Nanobody variants against a Bacteroidota DUF1579 domain-containing protein

Target sequence: MKKYITIIVLAILSFGLNAQSENLDDKHKEYPIVKALIGDKWTGSGVLMGKEATFTMDWQRVLGNKFLKLEFQNERKSEDDKNIVFNATAFYKIVNDSTVVGNWFDIRGMTFPLKGSLTENELTIFWGNEETEMGKTIYYFSNNNVITVEDFVMNKGEYFKFGSAQYNIKD

Starting nanobody: QVQLQESGGGLVQAGGSLRLSCVASGRSISDDLMVWFRQAPGKERKFVAAILGSLTSYAESVKGRFTISRDNAKNTVHLQMNSLKPEDTAVYYCHSRRLGTKREYWGKGTQVTVSS

Folding the sequences together gives this model.
């Protein structure tokens, strides 16, 4: 009999609630860039694939504040002057003082493992592996109300920037 | 079928200039990541410069001396190389990649020799 019914797995996972839990909220407060990202929804503009694009990102604490969820969208015009809309959802966990892990899921049906690091003013996320496209994304303060995000792809041993956006809080 | 053809190499004195061209045929390169690499004798290919639309990137060793540009009407990428040094001596290769795909292409290379 195949054991691919996942309902039973979820019941097993709930067994450990009595072992409680680290308080991840204090770690998130210690990292200003993460605190800033979790604010209101963000809207941005910039360049993606060498063309003008618009962006939104919405970061929320979820699952008892143990994870961060990102809802991301960009929109740009194709060579044929058609709108291209891209959507993604990602989940992140801070697993120690400065290490981040997660998973990315997008409208192309792609999944990427996420691994990154934090400093006071910067979040760096490495995405993908040898079996997928690989790259990194860097989130950092440009000022108190503006976050800049830069996207890089790995090509033949070098990172090349293919996206850059400045985000403001959506009004 | 896509072909990349480099030209503009040659022999030049240190401090001189050369302009390399890479002409693509078989498809438009306007949406491709276009890259110049170079390979000195007995060494691995090394990154020199890249362009994607309006975005450019340079190796630290050439920053301020080399300029990459593109002419989409001619389906061509250029590398303007100024203040050449003997260390710039290499075969220069044009490379094309469309991001989000596995499609990539290489030219045959053009020799640049900088005498001291």
């Amino acid at each position: 009999m195949k054991k691919y019914i996942t309902i039973i797995v979820l019941a097993i996972l709930s067994f450990g609630l009595n072992a409680q839990s680290e308080n991840l909220d204090d770690k998130h407060k210690e990292y200003p860039i993460v605190k800033a990202l979790i604010g209101d929804k963000w809207t941005g503009s910039g360049v993606l694939m060498g063309k003008e694009a618009t962006f939104t990102m919405d970061w929320q604490r979820v699952l008892g504040n143990k994870f961060l969820k990102l809802e991301f969208q960009n929109e740009r015009k194709s060579e044929d002057d058609k709108n291209i809309v891209f959507n993604a959802t990602a989940f992140y966990k801070i697993v120690n003082d400065s290490t981040v892990v997660g998973n990315w899921f997008d409208i192309r049906g792609m999944t990427f493992p996420l691994k990154g690091s934090l400093t006071e003013n910067e979040l760096t996320i490495f995405w993908g592996n040898e079996e997928t496209e690989m790259g990194k994304t860097i989130y950092y303060f440009s000022n108190n109300n503006v976050i800049t995000v830069e996207d890089f792809v790995m090509n033949k041993g070098e990172y090349f920037k293919f996206g850059s956006a400045q985000y403001n809080i959506k009004d | 079928q896509v072909q990349l053809q480099e030209s503009g190499g040659g022999l030049v004195q240190a401090g001189g200039s050369l302009r390399l061209s890479c002409v693509a045929s078989g498809r438009s390169i306007s949406d491709d990541l276009m890259v110049w690499f170079r390979q000195a004798p007995g060494k691995e290919r090394k990154f020199v410069a890249a362009i994607l639309g309006s975005l450019t990137s340079y190796a630290e060793s050439v920053k301020g001396r080399f300029t990459i540009s593109r002419d989409n009407a001619k389906n061509t990428v250029h590398l303007q190389m100024n203040s050449l040094k003997p260390e710039d001596t290499a075969v220069y290769y044009c490379h094309s990649r469309r991001l989000g795909t596995k499609r990539e292409y290489w030219g045959k290379g053009t020799q640049v020799t900088v005498s001291s």

Residues are numbered sequentially along each chain, not by an antibody scheme. All structures and effects reported here are computed predictions, not measurements.

The starting design sits against the target's strands and neighboring loops. Binder L33, A50, L52, L55, S57 and L99 cover a largely hydrophobic patch that includes target V47, M49, V153, F160 and F162. Around it, binder D31, R97 and E104 form salt bridges with target K51, E133 and K156, respectively, while framework residues F37, F47 and W106 meet target K156 and E158. This design is the first lead.

1. D31H with L33G is likely a large setback. In the lead, these CDR1 residues supply the bridge to target K51 and cover target N155 and F160. Histidine is mostly uncharged and glycine has no side chain, so both interactions could suffer, but the variant cannot be placed reliably.

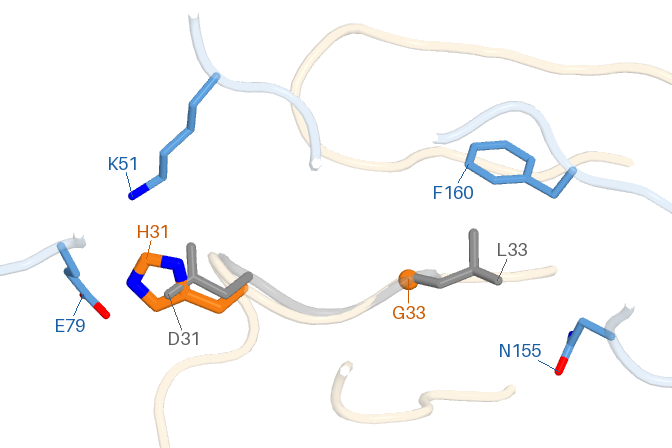
D31H and L33G overlaid on the earlier pose near target K51, E79, N155 and F160, with old side chains gray, new ones orange and target residues blue. In every panel, a dashed line is a polar contact in that particular model; the text follows the consensus of the predictions, so the two can differ.

2. Predicted affinity for the D31T, L99G variant goes down sharply. Its pose is uncertain. Threonine cannot form the salt bridge, and glycine removes the CDR3 side chain that rests against target M49, V153 and F162, plausibly leaving a hydrophobic gap.

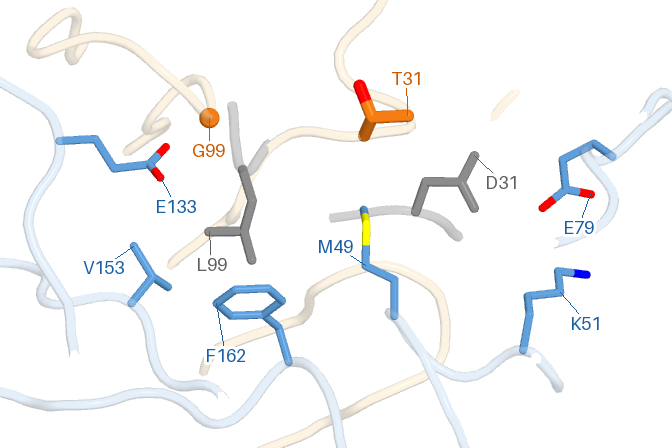
L99G and D31T with target M49, K51, E79, V153 and F162.

3. The binder bearing D31E and L99V is predicted to perform like the current lead. The longer E31 pairs with target R76 instead of K51 and avoids the like charge of target E79. V99 keeps leucine's partners. Elsewhere, binder K102 gains target T132, while binder L52 and L55 lose target M49 and V47, respectively. Gains and losses may cancel, and the starting design stays.

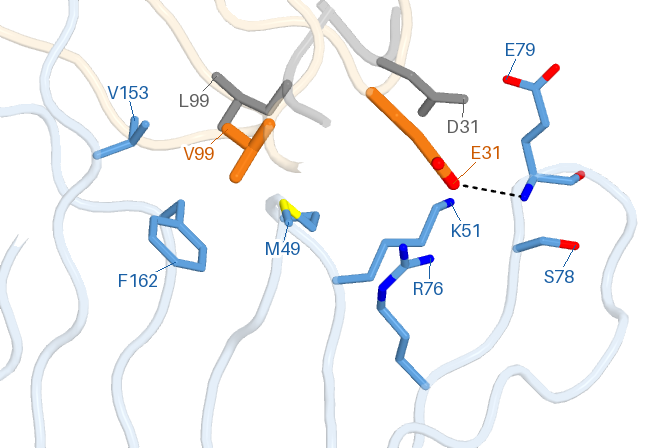
L99V and D31E with target M49, K51, R76, E79, V153 and F162.

4. L55W with E104L is likely a major setback. No dependable pose emerges. Tryptophan adds bulk where CDR2 meets target V47, G50 and F162, and leucine removes the CDR3 charge paired with target K156. Either could be responsible.

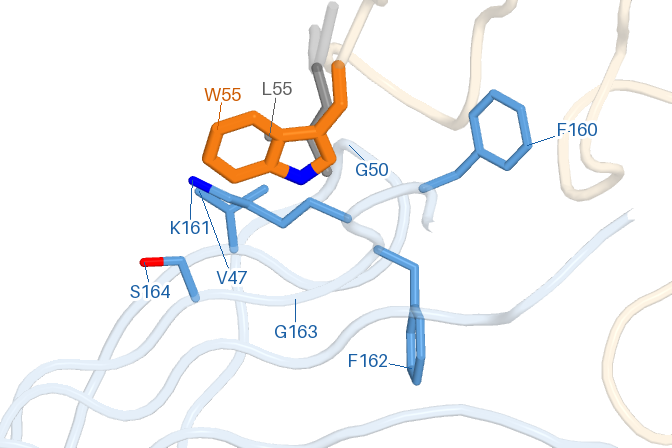
L55W with target V47, G50 and F160 through S164.

5. Predicted affinity for the V35N, S57P variant falls steeply. In the lead, binder V35 only grazes target N155, and binder S57 lies against target F160. The new placement is unresolved, but a polar group at 35 or a proline in the CDR2 backbone could disturb the nanobody's own structure.

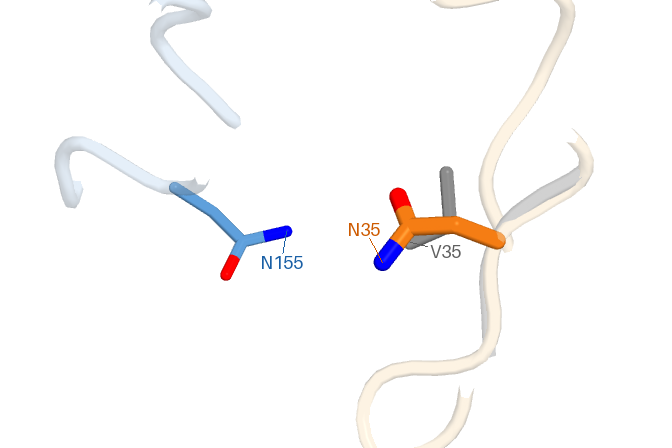
V35N overlaid on the earlier pose beside target N155.

6. The binder bearing S28Y and S57T underperforms the current lead in the prediction. S28 had only brushed target E79, and Y28 finds no consistent partner. T57 gives up target F160 for glancing contact with target Y159 and K161, while binder L55 gains target K161. Reduced coverage of F160 may be the cost.

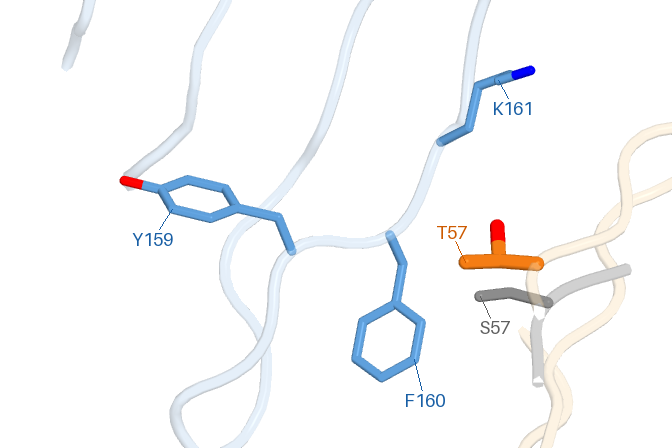
S57T with target Y159, F160 and K161.

7. L55F with K102L is likely an improvement. F55 keeps target V47 and F162 and trades G50 for K161, G163 and S164, suggesting that a flat ring suits this stretch of strand. L102 lightly meets the target's E131–E133 loop, where lysine had no stable contact. Although binder L52 loses target M49, the pair becomes the current lead.

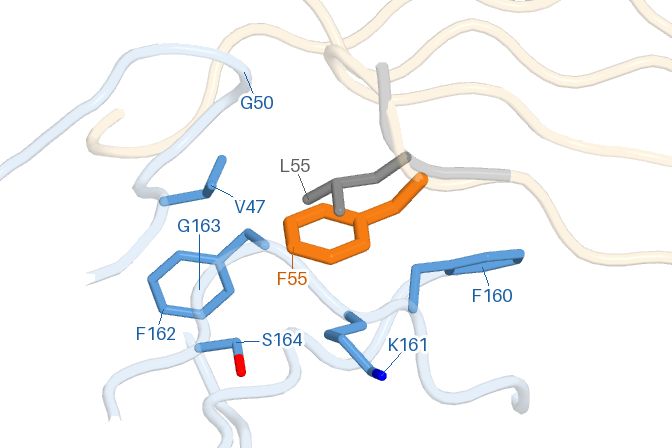
L55F with target V47, G50 and F160 through S164.

8. Predicted affinity for the A50W, L102N variant drops markedly. The model cannot settle on a pose. Binder A50 sits directly against target F160, probably with little room for tryptophan, and asparagine makes position 102 polar beside the target loop.

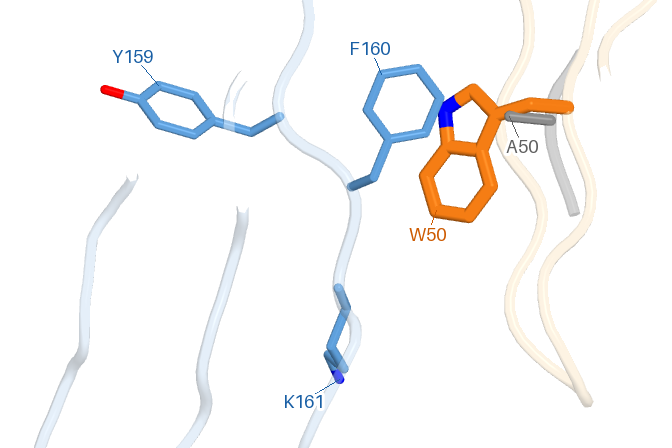
A50W with target Y159, F160 and K161.

9. The binder bearing T101K and E104D is expected to match the current lead. T101 only skimmed target E133, and K101 makes no lasting contact. D104 preserves the bridge to target K156, so a shorter acid appears sufficient. Neither change is kept.

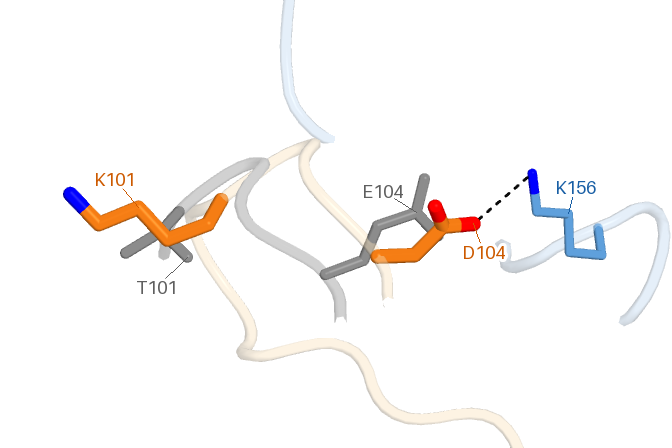
E104D and T101K with target K156.

10. L52M with R97K is likely a step forward. Flexible M52 retains target F162 and recovers target M49. K97 keeps the bridge to target E133 and lies against target N155, though arginine's hydrogen bonds to N155 and the M154 backbone disappear, as does binder S57's contact with target F160. Better hydrophobic packing may outweigh these losses. Both changes enter the lead.

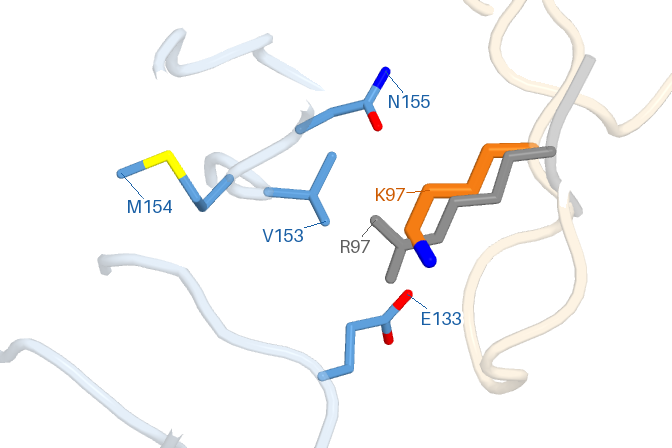
R97K with target E133, V153, M154 and N155.

11. Predicted affinity for the F55W, L99H variant goes down sharply. W55 touches the same target residues as phenylalanine. H99 keeps target F162, gains M49 and a hydrogen bond to E133, but loses V153. A polar ring may suit this hydrophobic site poorly, although the contacts alone do not explain so large a drop.

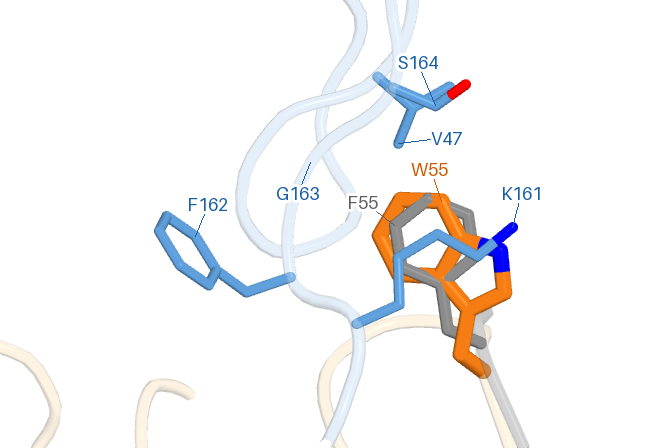
F55W with target V47 and K161 through S164.

12. The binder bearing L102W and E104P is modelled to fall far below the current lead. Binder L102 had rested against target T132 and binder E104 had bridged to target K156; neither replacement holds a contact. Binder K97 also loses target E133 and N155, suggesting a wider disturbance of CDR3.

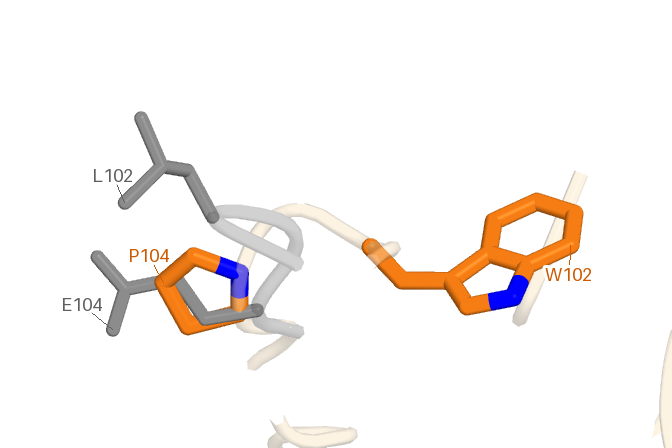
L102W and E104P, with the old binder overlaid on the new pose and no target residue near enough to draw.

13. V35R with G53L is likely a severe setback. In this lead, binder V35 contacts target F160 and binder G53 just reaches target G50. Without a trustworthy pose, the cause is open: arginine puts a long, charged side chain by an aromatic ring, and leucine may crowd the CDR2 loop.

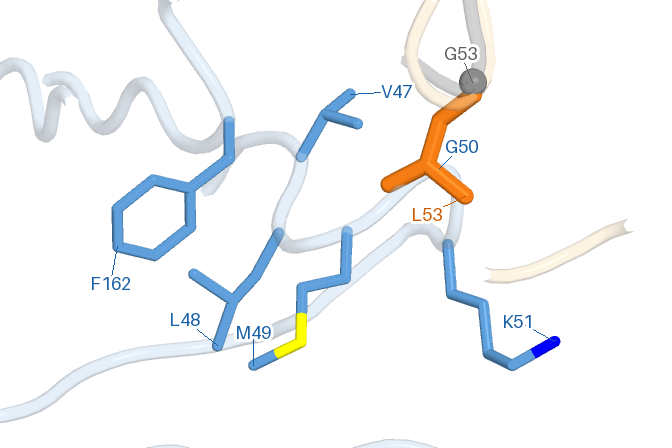
G53L overlaid on the earlier pose near target V47 through K51 and F162.

14. Predicted affinity for the K97S, L102A variant falls substantially. Its position on the target is uncertain. Serine cannot replace lysine's salt bridge to target E133, and alanine offers less surface to target T132, so CDR3 probably loses its hold on this loop.

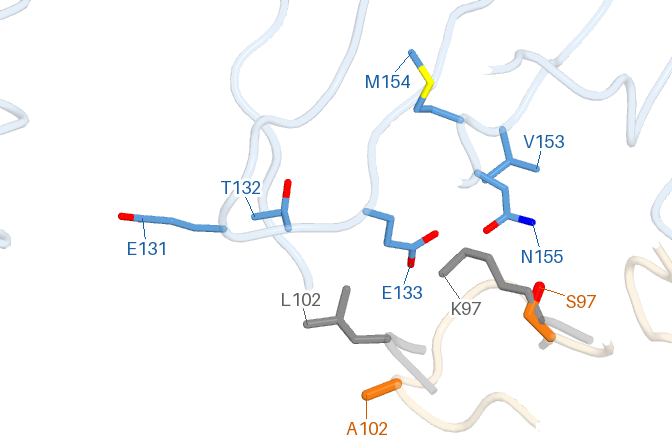
K97S and L102A with target E131 through E133 and V153 through N155.

15. The binder bearing D31E and L99I is predicted to outperform the current lead. E31 bridges to target R76 while still lying against K51. I99 adds target M49 to V153 and F162. D31E with valine at 99 brought no gain in variant 3, so isoleucine's extra carbon may matter, but the background also differs. Both changes carry forward.

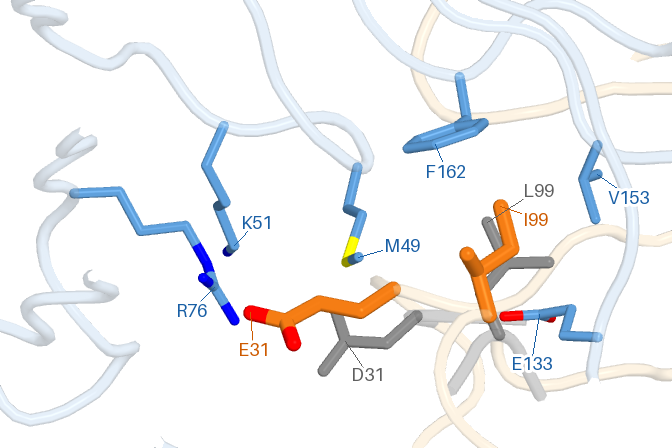
L99I and D31E with target M49, K51, R76, V153 and F162.

16. E31D with K97N is likely a large setback. D31 returns from target R76 to K51, again near the like-charged E79. N97 hydrogen-bonds to target N155 but loses the bridge to E133. Earlier leads tolerated D31, which points toward the missing positive charge without isolating it.

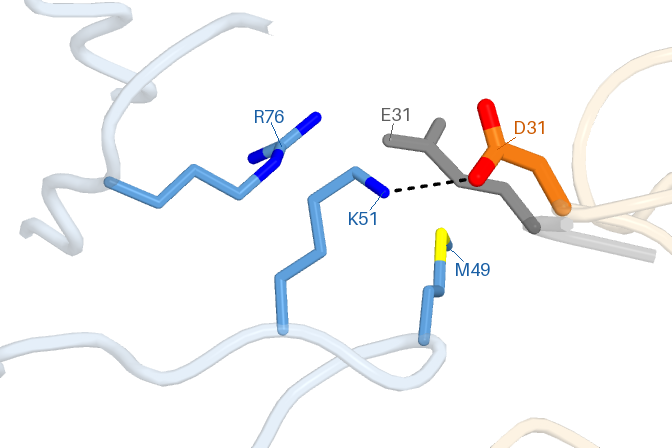
E31D with target M49, K51 and R76.

17. Predicted affinity for the M52W, I99D variant drops steeply. No reliable pose is found. Both original side chains meet target M49 and F162; tryptophan may overfill this shared site, and aspartate would be costly to bury there.

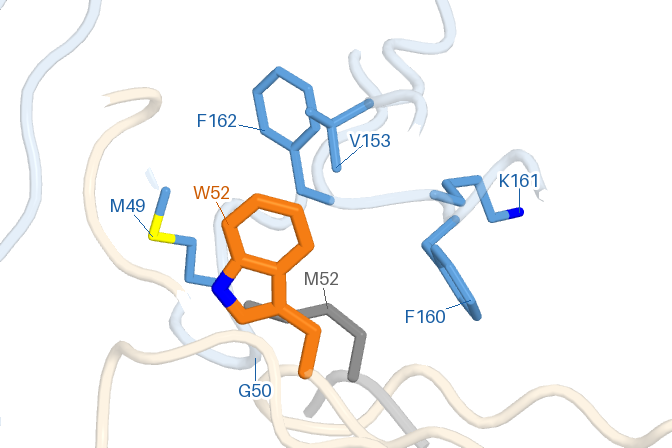
M52W with target M49, G50, V153 and F160 through F162.

18. The binder bearing V35I and M52F is expected to do far worse than the current lead. I35 meets target F160, where valine in this lead only grazed target N155, and F52 keeps methionine's partners. However, binder E31 loses its bridge to target R76 and binder I99 loses target F162. The added bulk may displace these neighbors.

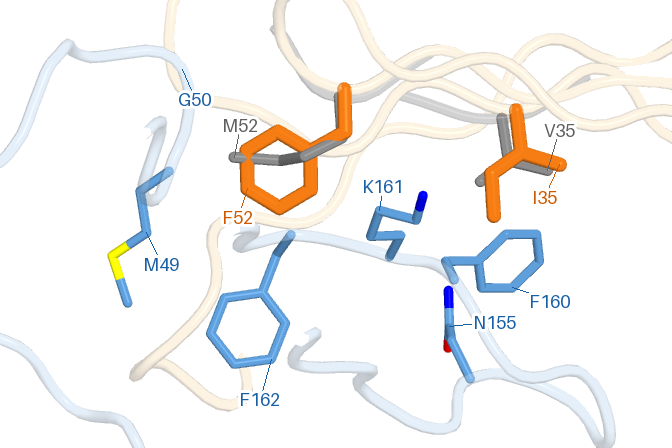
M52F and V35I with target M49, G50, N155, F160 and F162.

The best design is variant 15, carrying D31E, L52M, L55F, R97K, L99I and K102L. Its interface is modelled with confidence, and it is predicted to bind far better than the start.

Final sequence: QVQLQESGGGLVQAGGSLRLSCVASGRSISEDLMVWFRQAPGKERKFVAAIMGSFTSYAESVKGRFTISRDNAKNTVHLQMNSLKPEDTAVYYCHSKRIGTLREYWGKGTQVTVSS

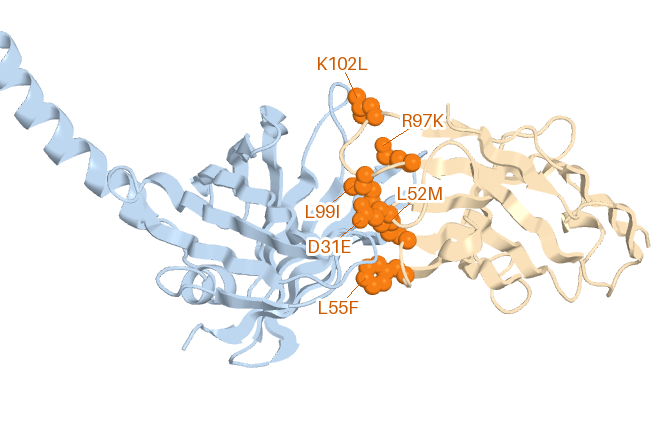
The final complex, with the target pale blue, the binder pale orange and side chains that differ from the start as orange spheres.

Because changes came in pairs, preferences at single positions are inferences. The predictions favor a closely fitted hydrophobic center: binder M52 and I99 against target M49 and F162, with I99 also reaching V153, and binder F55 across target V47 and K161–G163. Binder L33, F47 and a small A50 cover target F160.

Around that center, they favor complementary charges: glutamate at binder 31 for target R76, lysine or arginine at 97 for target E133, and either acid at 104 for target K156. Binder H95 and the G100 backbone add hydrogen bonds to target N155 and E133, respectively, and leucine at 102 accompanies the better designs.

The predictions argue against losing the charge at binder 31, 97 or 104, placing glycine or a polar residue at 99, and introducing proline at 57 or 104. Every variant with a new tryptophan at 50, 52, 55 or 102, or a replacement for V35, also fares far worse.